Nanobody substitutions against a RelE/ParE family toxin

The surface this nanobody covers is a mostly helical patch, mixing hydrophobic and charged side chains, on a type II toxin-antitoxin system RelE/ParE family toxin from Acidobacteriota. Every structure and binding outcome here is predicted, and none is measured.

Target sequence: MAGSGDPQEGFAAGFTPAGPQKVKRTGLRLSEAAAADIVEQADRYKEQSGPPLAKRWEKAVTSALLRVLENPRAGTICTFRRAELSGVRRVPVAGFRKHLIFYQFRGAEILVLRVLHGARDLESLR

Starting nanobody: QVQLQESGGGLVQAGGSLRLSCAASERTLSLYAVGWFRQGPGKEREFAAAIVALTGRTYYADSVKGRFTISRDNDKNTVYLQMNSLKPDDTAVYYCAAGWLENSDGLDNPDGYDYWGQGTQVTVSS

Here is the predicted structure of the unmutated complex.
Amino acid sequence: MAGSGDPQEGFAAGFTPAGPQKVKRTGLRLSEAAAADIVEQADRYKEQSGPPLAKRWEKAVTSALLRVLENPRAGTICTFRRAELSGVRRVPVAGFRKHLIFYQFRGAEILVLRVLHGARDLESLR
Amino acid sequence: QVQLQESGGGLVQAGGSLRLSCAASERTLSLYAVGWFRQGPGKEREFAAAIVALTGRTYYADSVKGRFTISRDNDKNTVYLQMNSLKPDDTAVYYCAAGWLENSDGLDNPDGYDYWGQGTQVTVSS
Repeated sequence: MAGSGDPQEGFAAGFTPAGPQKVKRTGLRLSEAAAADIVEQADRYKEQSGPPLAKRWEKAVTSALLRVLENPRAGTICTFRRAELSGVRRVPVAGFRKHLIFYQFRGAEILVLRVLHGARDLESLR
Repeated sequence: QVQLQESGGGLVQAGGSLRLSCAASERTLSLYAVGWFRQGPGKEREFAAAIVALTGRTYYADSVKGRFTISRDNDKNTVYLQMNSLKPDDTAVYYCAAGWLENSDGLDNPDGYDYWGQGTQVTVSS
């Protein structure tokens, strides 16, 4: 049973329990590194297989980010040892399932940290 | 819901430059294709330029290619249209539009844009 006035352990600090109309929407920001990850992969697909694959990549990443924006807690929680990576979640890019979007959700803010091929270890990157 | 506000229009002499801004509220532009369309006196609305905010991919109408540059600043949630070497024929109301990147390659198709600003007037005098 949820406590009356206490923050629920299952809720992010930025989520408000259901009630009257909310006046604040969840924000989403891409770090420079995440934006670069997305562009570099689009360029790689364009070079390897031409514009249609690059466009599919753009659409797939966009769709994945929209799903994160609509349901920020759906991502799998990652366990990293570095403190600055606390609370990181991951979701796959549908259709490019070895690519993962890593993000943090704190308050009403989503910060997208990286978009990496799954063979790469986020913790070892600077 | 995306609310778009254009600014930067005005009167300029032929050969001059203007920079238009399209600022969004409530949701990030980084997940949209953002286009500029224009409507001159007695003319149909026509495409000028578009950018995929996520990747930075751009597309230009032939009539403005080389003179106009579209760009984005995701941190400011704003898309810009730098207009150089302006001609009297560039006189128009300029509209910013945003839409989802779906199945279409048609960044120049107004039907692909779901959200529209109110427009800003650009007048280029001889």

Numbering runs sequentially along each chain, with no antibody scheme. Substitutions are always in the binder, and each mutant is made from and compared with the running best.

The first mutant is Arg27→Leu/Ser30→Asn, in CDR1. Arg27 grazes target Arg25 and Leu69, and Ser30 just reaches target Leu28. It ranks lower than the start. No reliable pose emerges, and such light original contacts do not explain the drop.

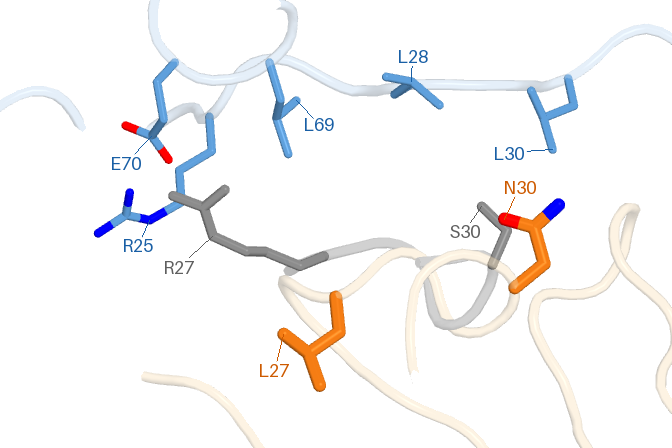
Arg27→Leu/Ser30→Asn overlaid on the earlier pose near target Arg25, Leu28 and Leu69, with old side chains gray, new ones orange and target residues blue. These views use one predicted model apiece and draw its polar contacts as dashes; some don't hold up in repeat predictions, and the text doesn't count them.

Leu31→Thr/Arg57→Trp changes a leucine resting on target Leu65 and Leu66, and a CDR2 arginine that salt-bridges target Glu58 while lying against the like-charged target Lys55. The result is a predicted loss. The binder's placement is uncertain, but threonine offers less hydrophobic surface and tryptophan cannot form the salt bridge, so either could contribute.

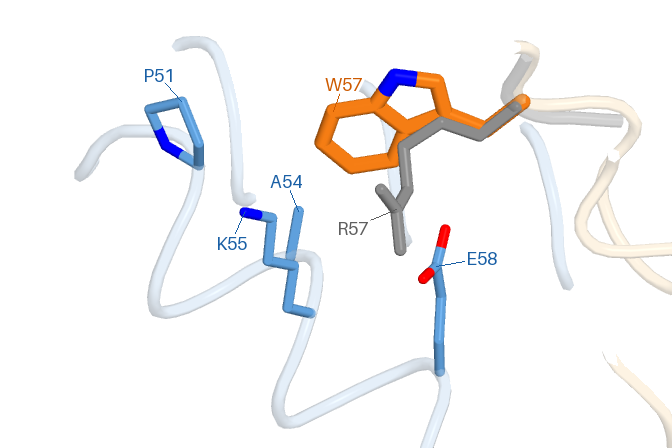
Arg57→Trp on the earlier pose, beside target Lys55 and Glu58.

In Thr55→Tyr/Asn103→Tyr, the old threonine hydrogen-bonds to target Glu58, while Asn103 in CDR3 has no steady partner. The pair is expected to hurt. The model settles on no dependable pose, though tyrosine plausibly holds its hydroxyl too far out to replace threonine's.

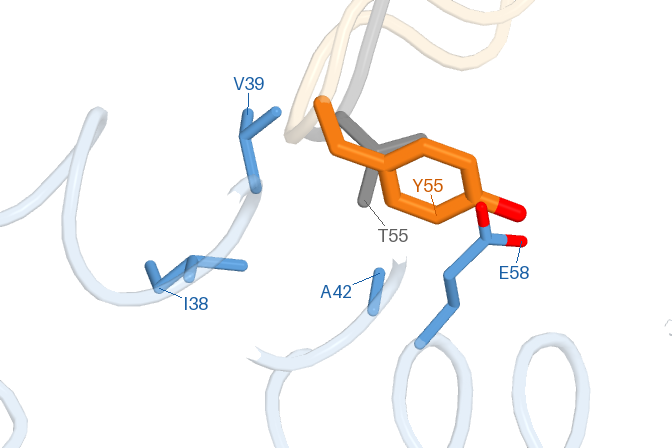
Thr55→Tyr on the earlier pose, near target Ile38, Ala42 and Glu58.

Ser30→Tyr/Glu102→His replaces residues that only brush target Leu28 and Lys59, respectively. This is a poorer predicted binder, so the start remains the running best. Its contacts are unresolved, and the old ones offer no clear cause.

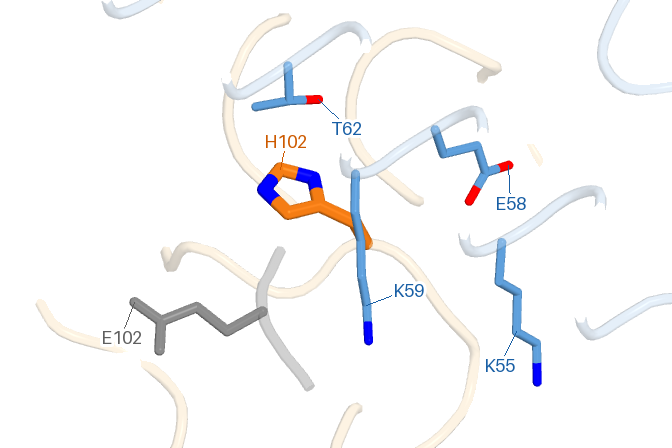
Glu102→His on the earlier pose, near target Glu58, Lys59 and Thr62.

Ser30→Phe/Leu54→Ile alters the serine beside target Leu28 and a CDR2 leucine nestled against target Ile38, Val61 and Thr62. It brings a large predicted gain and becomes the running best. Phe30 lies against the target's strand residues Leu28 and Leu30, while Ile54 meets target Leu30, Ile38 and Thr62. The pose shifts, adding a salt bridge from binder Glu26 to target Arg25 and contact between binder Val52 and target Glu58. A nonpolar ring probably covers those leucines better than a small polar serine, but the two substitutions cannot be credited separately.

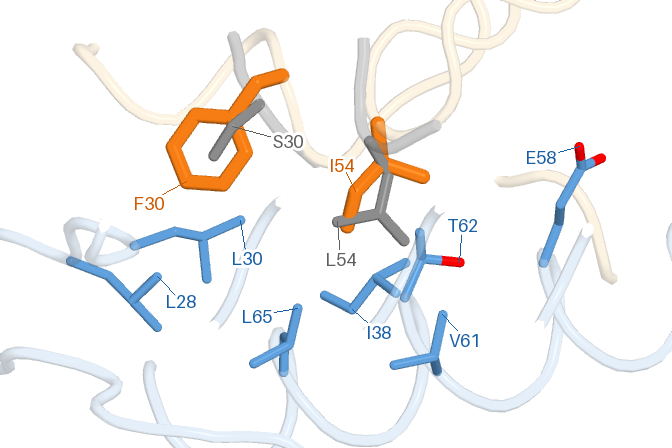
Ser30→Phe/Leu54→Ile with target Leu28, Leu30, Ile38 and Thr62.

Next comes Glu26→Gln/Ser104→Tyr. Glu26 pairs with target Arg25, and Ser104 has a backbone hydrogen bond with target Lys59. The mutant ranks far lower, with no trustworthy pose. Glutamine gives up the charge and tyrosine may disturb the CDR3 backbone, but which matters is unclear.

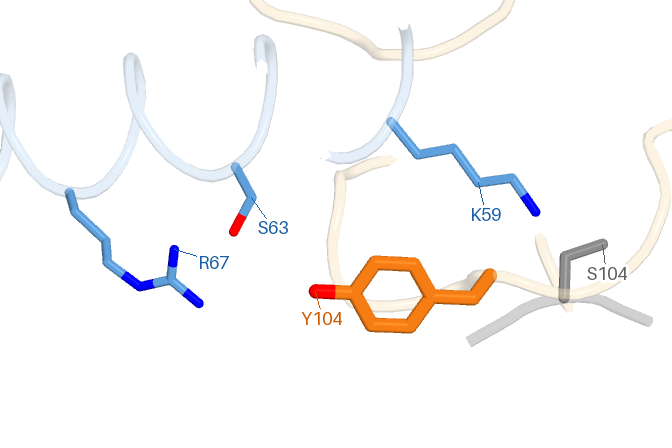
Ser104→Tyr with target Lys59, Ser63 and Arg67.

Leu31→Ile/Arg57→Tyr revisits the leucine on target Leu65 and Leu66 and the arginine paired with target Glu58. A large predicted loss follows. New contacts cannot be assigned, but tyrosine lacks the positive charge, and isoleucine, branching nearer the backbone, may fit the helix less well.

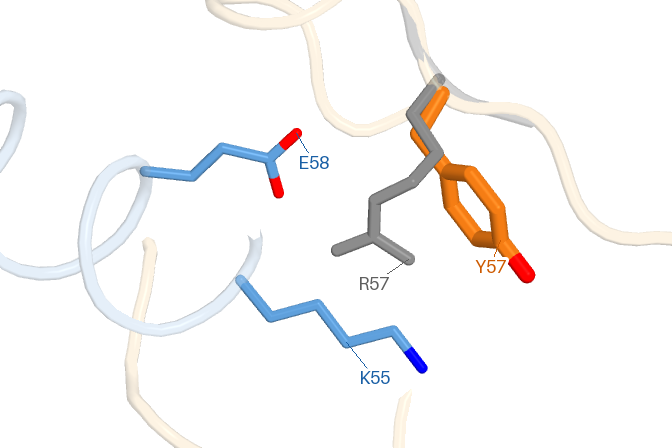
Arg57→Tyr on the earlier pose, beside target Lys55 and Glu58.

With Val52→Ala/Trp100→Leu, the outgoing valine touches target Glu58 and the tryptophan leans on target Leu66. This is a much poorer predicted binder. Leu100 still reaches target Leu66, but Ala52 has no steady contact and the pose moves. Binder Glu26 loses its salt bridge to target Arg25, and binder Thr55 its hydrogen bond to target Glu58. Those losses may outweigh any relief as binder Arg57's charge moves away from target Lys55.

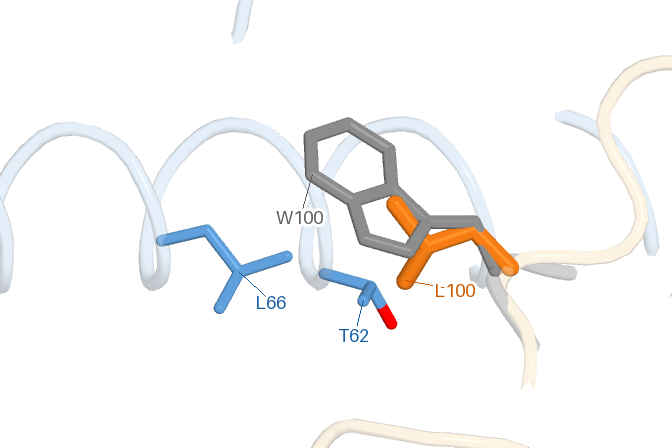
Trp100→Leu near target Thr62 and Leu66, with the old binder overlaid on the new pose.

Arg57→Lys/Leu101→Ser changes the arginine bridging to target Glu58 and a CDR3 leucine lying along target Glu58 and Lys59. It is expected to hurt badly, and its pose is uncertain. Lysine keeps the charge but lacks arginine's hydrogen-bonding geometry, while serine probably cannot cover the nonpolar stems of those target side chains.

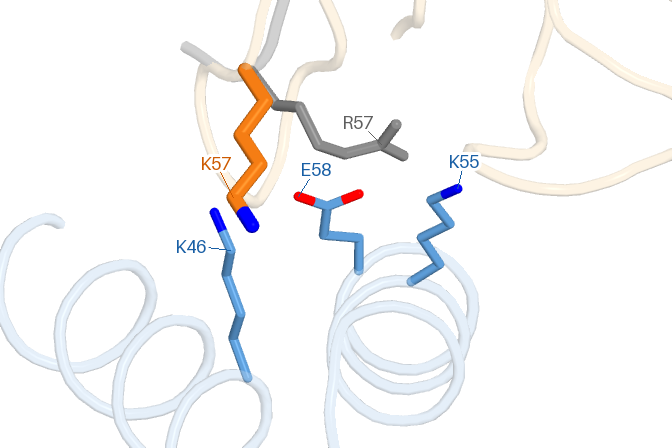
Arg57→Lys on the earlier pose, near target Lys46, Lys55 and Glu58.

In Val52→Phe/Glu102→Gly, the valine sits against target Glu58, and the glutamate now hydrogen-bonds to target Ser63. The predicted loss is large. No firm pose is available, but a ring could crowd CDR2, and glycine removes a hydrogen-bonding side chain while possibly loosening CDR3.

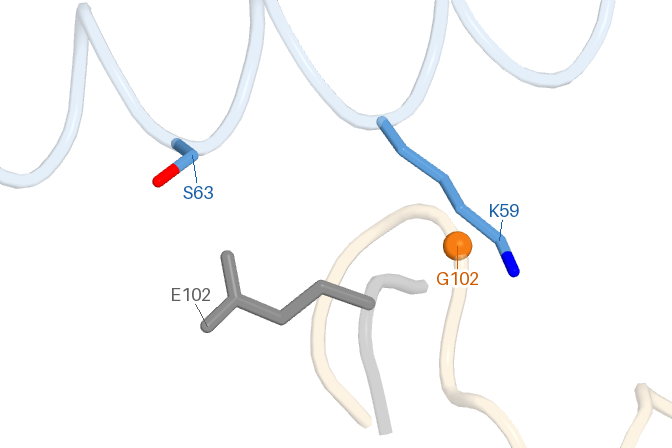
Glu102→Gly on the earlier pose, beside target Lys59 and Ser63.

Thr55→Arg/Ser104→Asn involves two hydrogen-bonding positions, Thr55 with target Glu58 and Ser104, through a backbone bond, with target Lys59. It ranks far below the running best and cannot be placed reliably. Arginine would complement the glutamate's charge, but like tyrosine it may be too large for threonine's space.

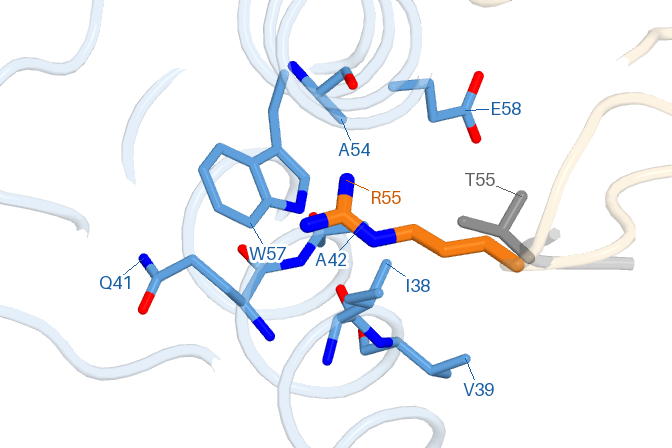
Thr55→Arg on the earlier pose, near target Ile38, Trp57 and Glu58.

Thr28→Ser/Ile54→Phe swaps a threonine skimming target Leu28 and Leu69 and the isoleucine seated among target Leu30, Ile38 and Thr62. Predicted binding is much poorer. The new arrangement is unknown, though a site that accepts leucine and isoleucine may be too tight for a rigid ring.

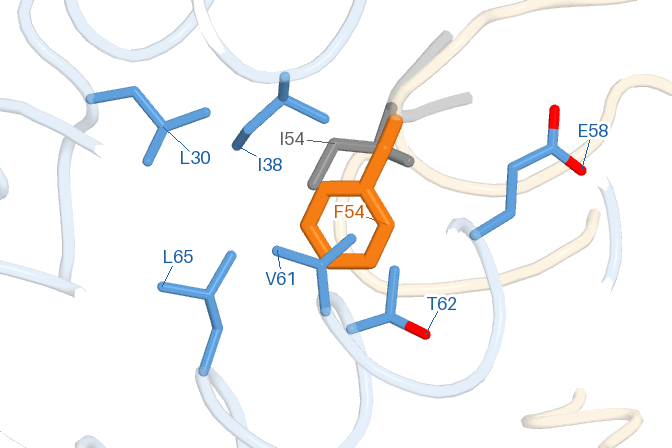
Ile54→Phe on the earlier pose, among target Leu30, Ile38 and Thr62.

Thr28→Phe/Trp100→Tyr changes that same lightly engaged threonine and the tryptophan on target Leu66. Together they give a large predicted loss, without a dependable pose. Extra bulk at binder position 28 could be a problem, but the contacts do not establish it.

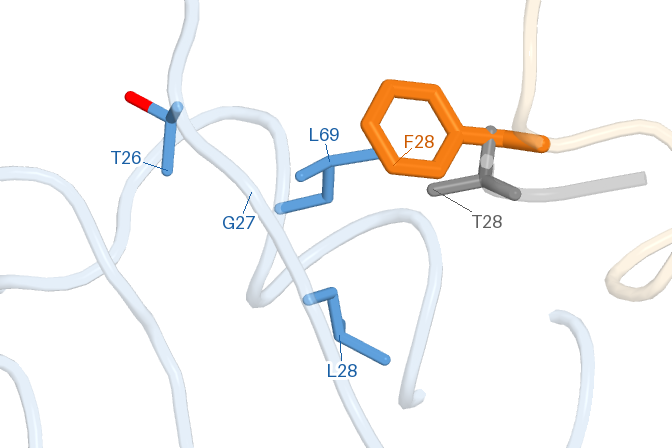
Thr28→Phe with target Thr26, Gly27, Leu28 and Leu69.

Arg57→Tyr/Glu102→Tyr replaces the partners of target Glu58 and Ser63, respectively. This mutant ranks far lower. Its contacts cannot be read, but every mutant replacing either residue has lost ground, suggesting that their polar interactions matter, although neither is changed alone.

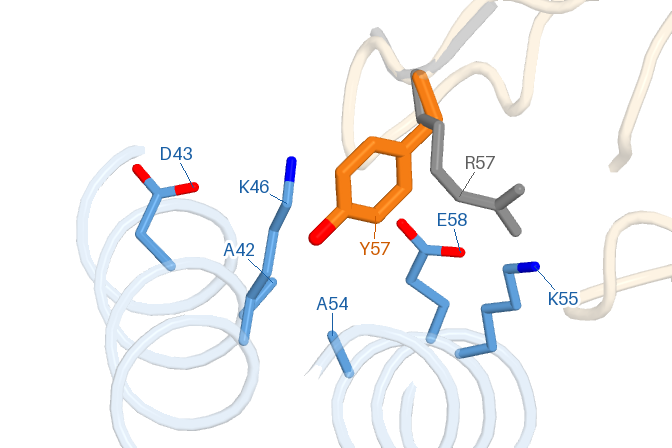
Arg57→Tyr on the earlier pose, near target Lys46, Lys55 and Glu58.

In Trp100→Leu/Gly106→Asp, the tryptophan rests on target Leu66 and the glycine has no steady target contact. The pair is expected to help and is carried forward. Leu100 only grazes target Leu66 and Asp106 finds no lasting partner, but binder Asp105 gains a salt bridge to target Lys59, perhaps through a rearranged CDR3. Trp100→Leu also appeared in the losing Val52→Ala mutant, so the accompanying substitution seems decisive. Binder Val52 loses touch with target Glu58 here too, making that contact alone an unlikely explanation for the earlier loss.

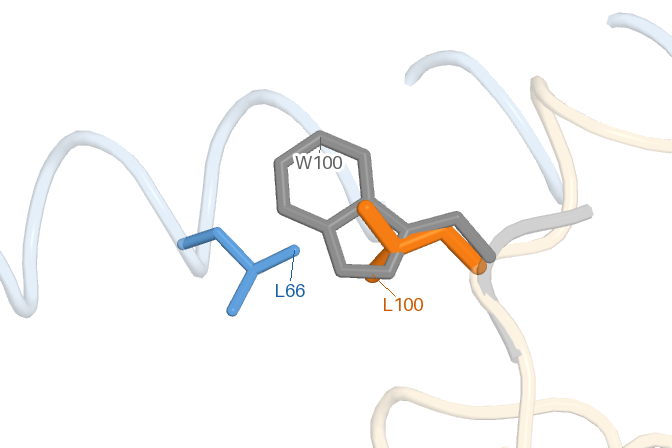
Trp100→Leu beside target Leu66, with the old binder overlaid on the new pose.

Glu26→Pro/Gly99→Asn changes the glutamate salt-bridged to target Arg25 and a glycine with no steady partner. It is a better predicted binder and becomes the running best. Pro26 just brushes target Arg25, and Asn99 makes no consistent contact. In the shifted pose, binder Glu102 presses against target Ser63 and salt-bridges target Arg67, while binder Ile54 trades target Leu30 for Glu58. Binder Thr28 and Leu31 lose their packing against target Leu69 and Leu66, respectively. Both substitutions restrict backbone freedom, so the benefit may come from loop shape. The bridge to target Arg25 appears dispensable here.

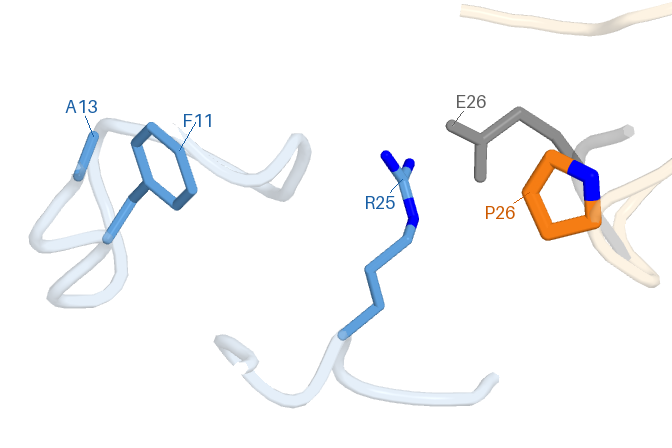
Glu26→Pro with target Phe11, Ala13 and Arg25.

The overall best carries Glu26→Pro/Ser30→Phe/Leu54→Ile/Gly99→Asn/Trp100→Leu/Gly106→Asp. It ranks far higher than the start, and its interface is confidently predicted.

Final nanobody: QVQLQESGGGLVQAGGSLRLSCAASPRTLFLYAVGWFRQGPGKEREFAAAIVAITGRTYYADSVKGRFTISRDNDKNTVYLQMNSLKPDDTAVYYCAANLLENSDDLDNPDGYDYWGQGTQVTVSS

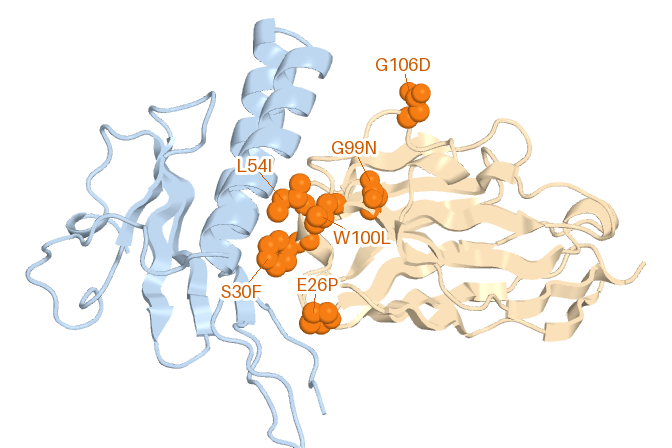
The whole final complex, with the target pale blue, the binder pale orange and side chains that differ from the start as orange spheres.

For this target, the predictions favor a hydrophobic center bordered by matched polar groups. The center uses a nonpolar ring, binder Phe30, over target Leu28, Leu30 and Leu65. Aliphatic binder residues complete it: Leu31 on target Thr62 and Leu65, Ile54 on target Ile38, Glu58 and Thr62, Leu100 on target Leu66, and Leu101 along target Glu58 and Lys59.

At the border, target Glu58 is matched by a small hydroxyl residue and a cation, binder Thr55 and Arg57. CDR3 supplies acids, Glu102 for target Ser63 and Arg67 and Asp105 for target Lys59, which also shares a backbone hydrogen bond with binder Ser104. Any help from binder Pro26, Asn99 and Asp106 is probably indirect.

The predictions disfavor bulky replacements at binder positions 52, 54 and 55, small polar residues at 31 and 101, and replacing Arg57 or Glu102. Because all substitutions come in pairs, each of these preferences remains an inference.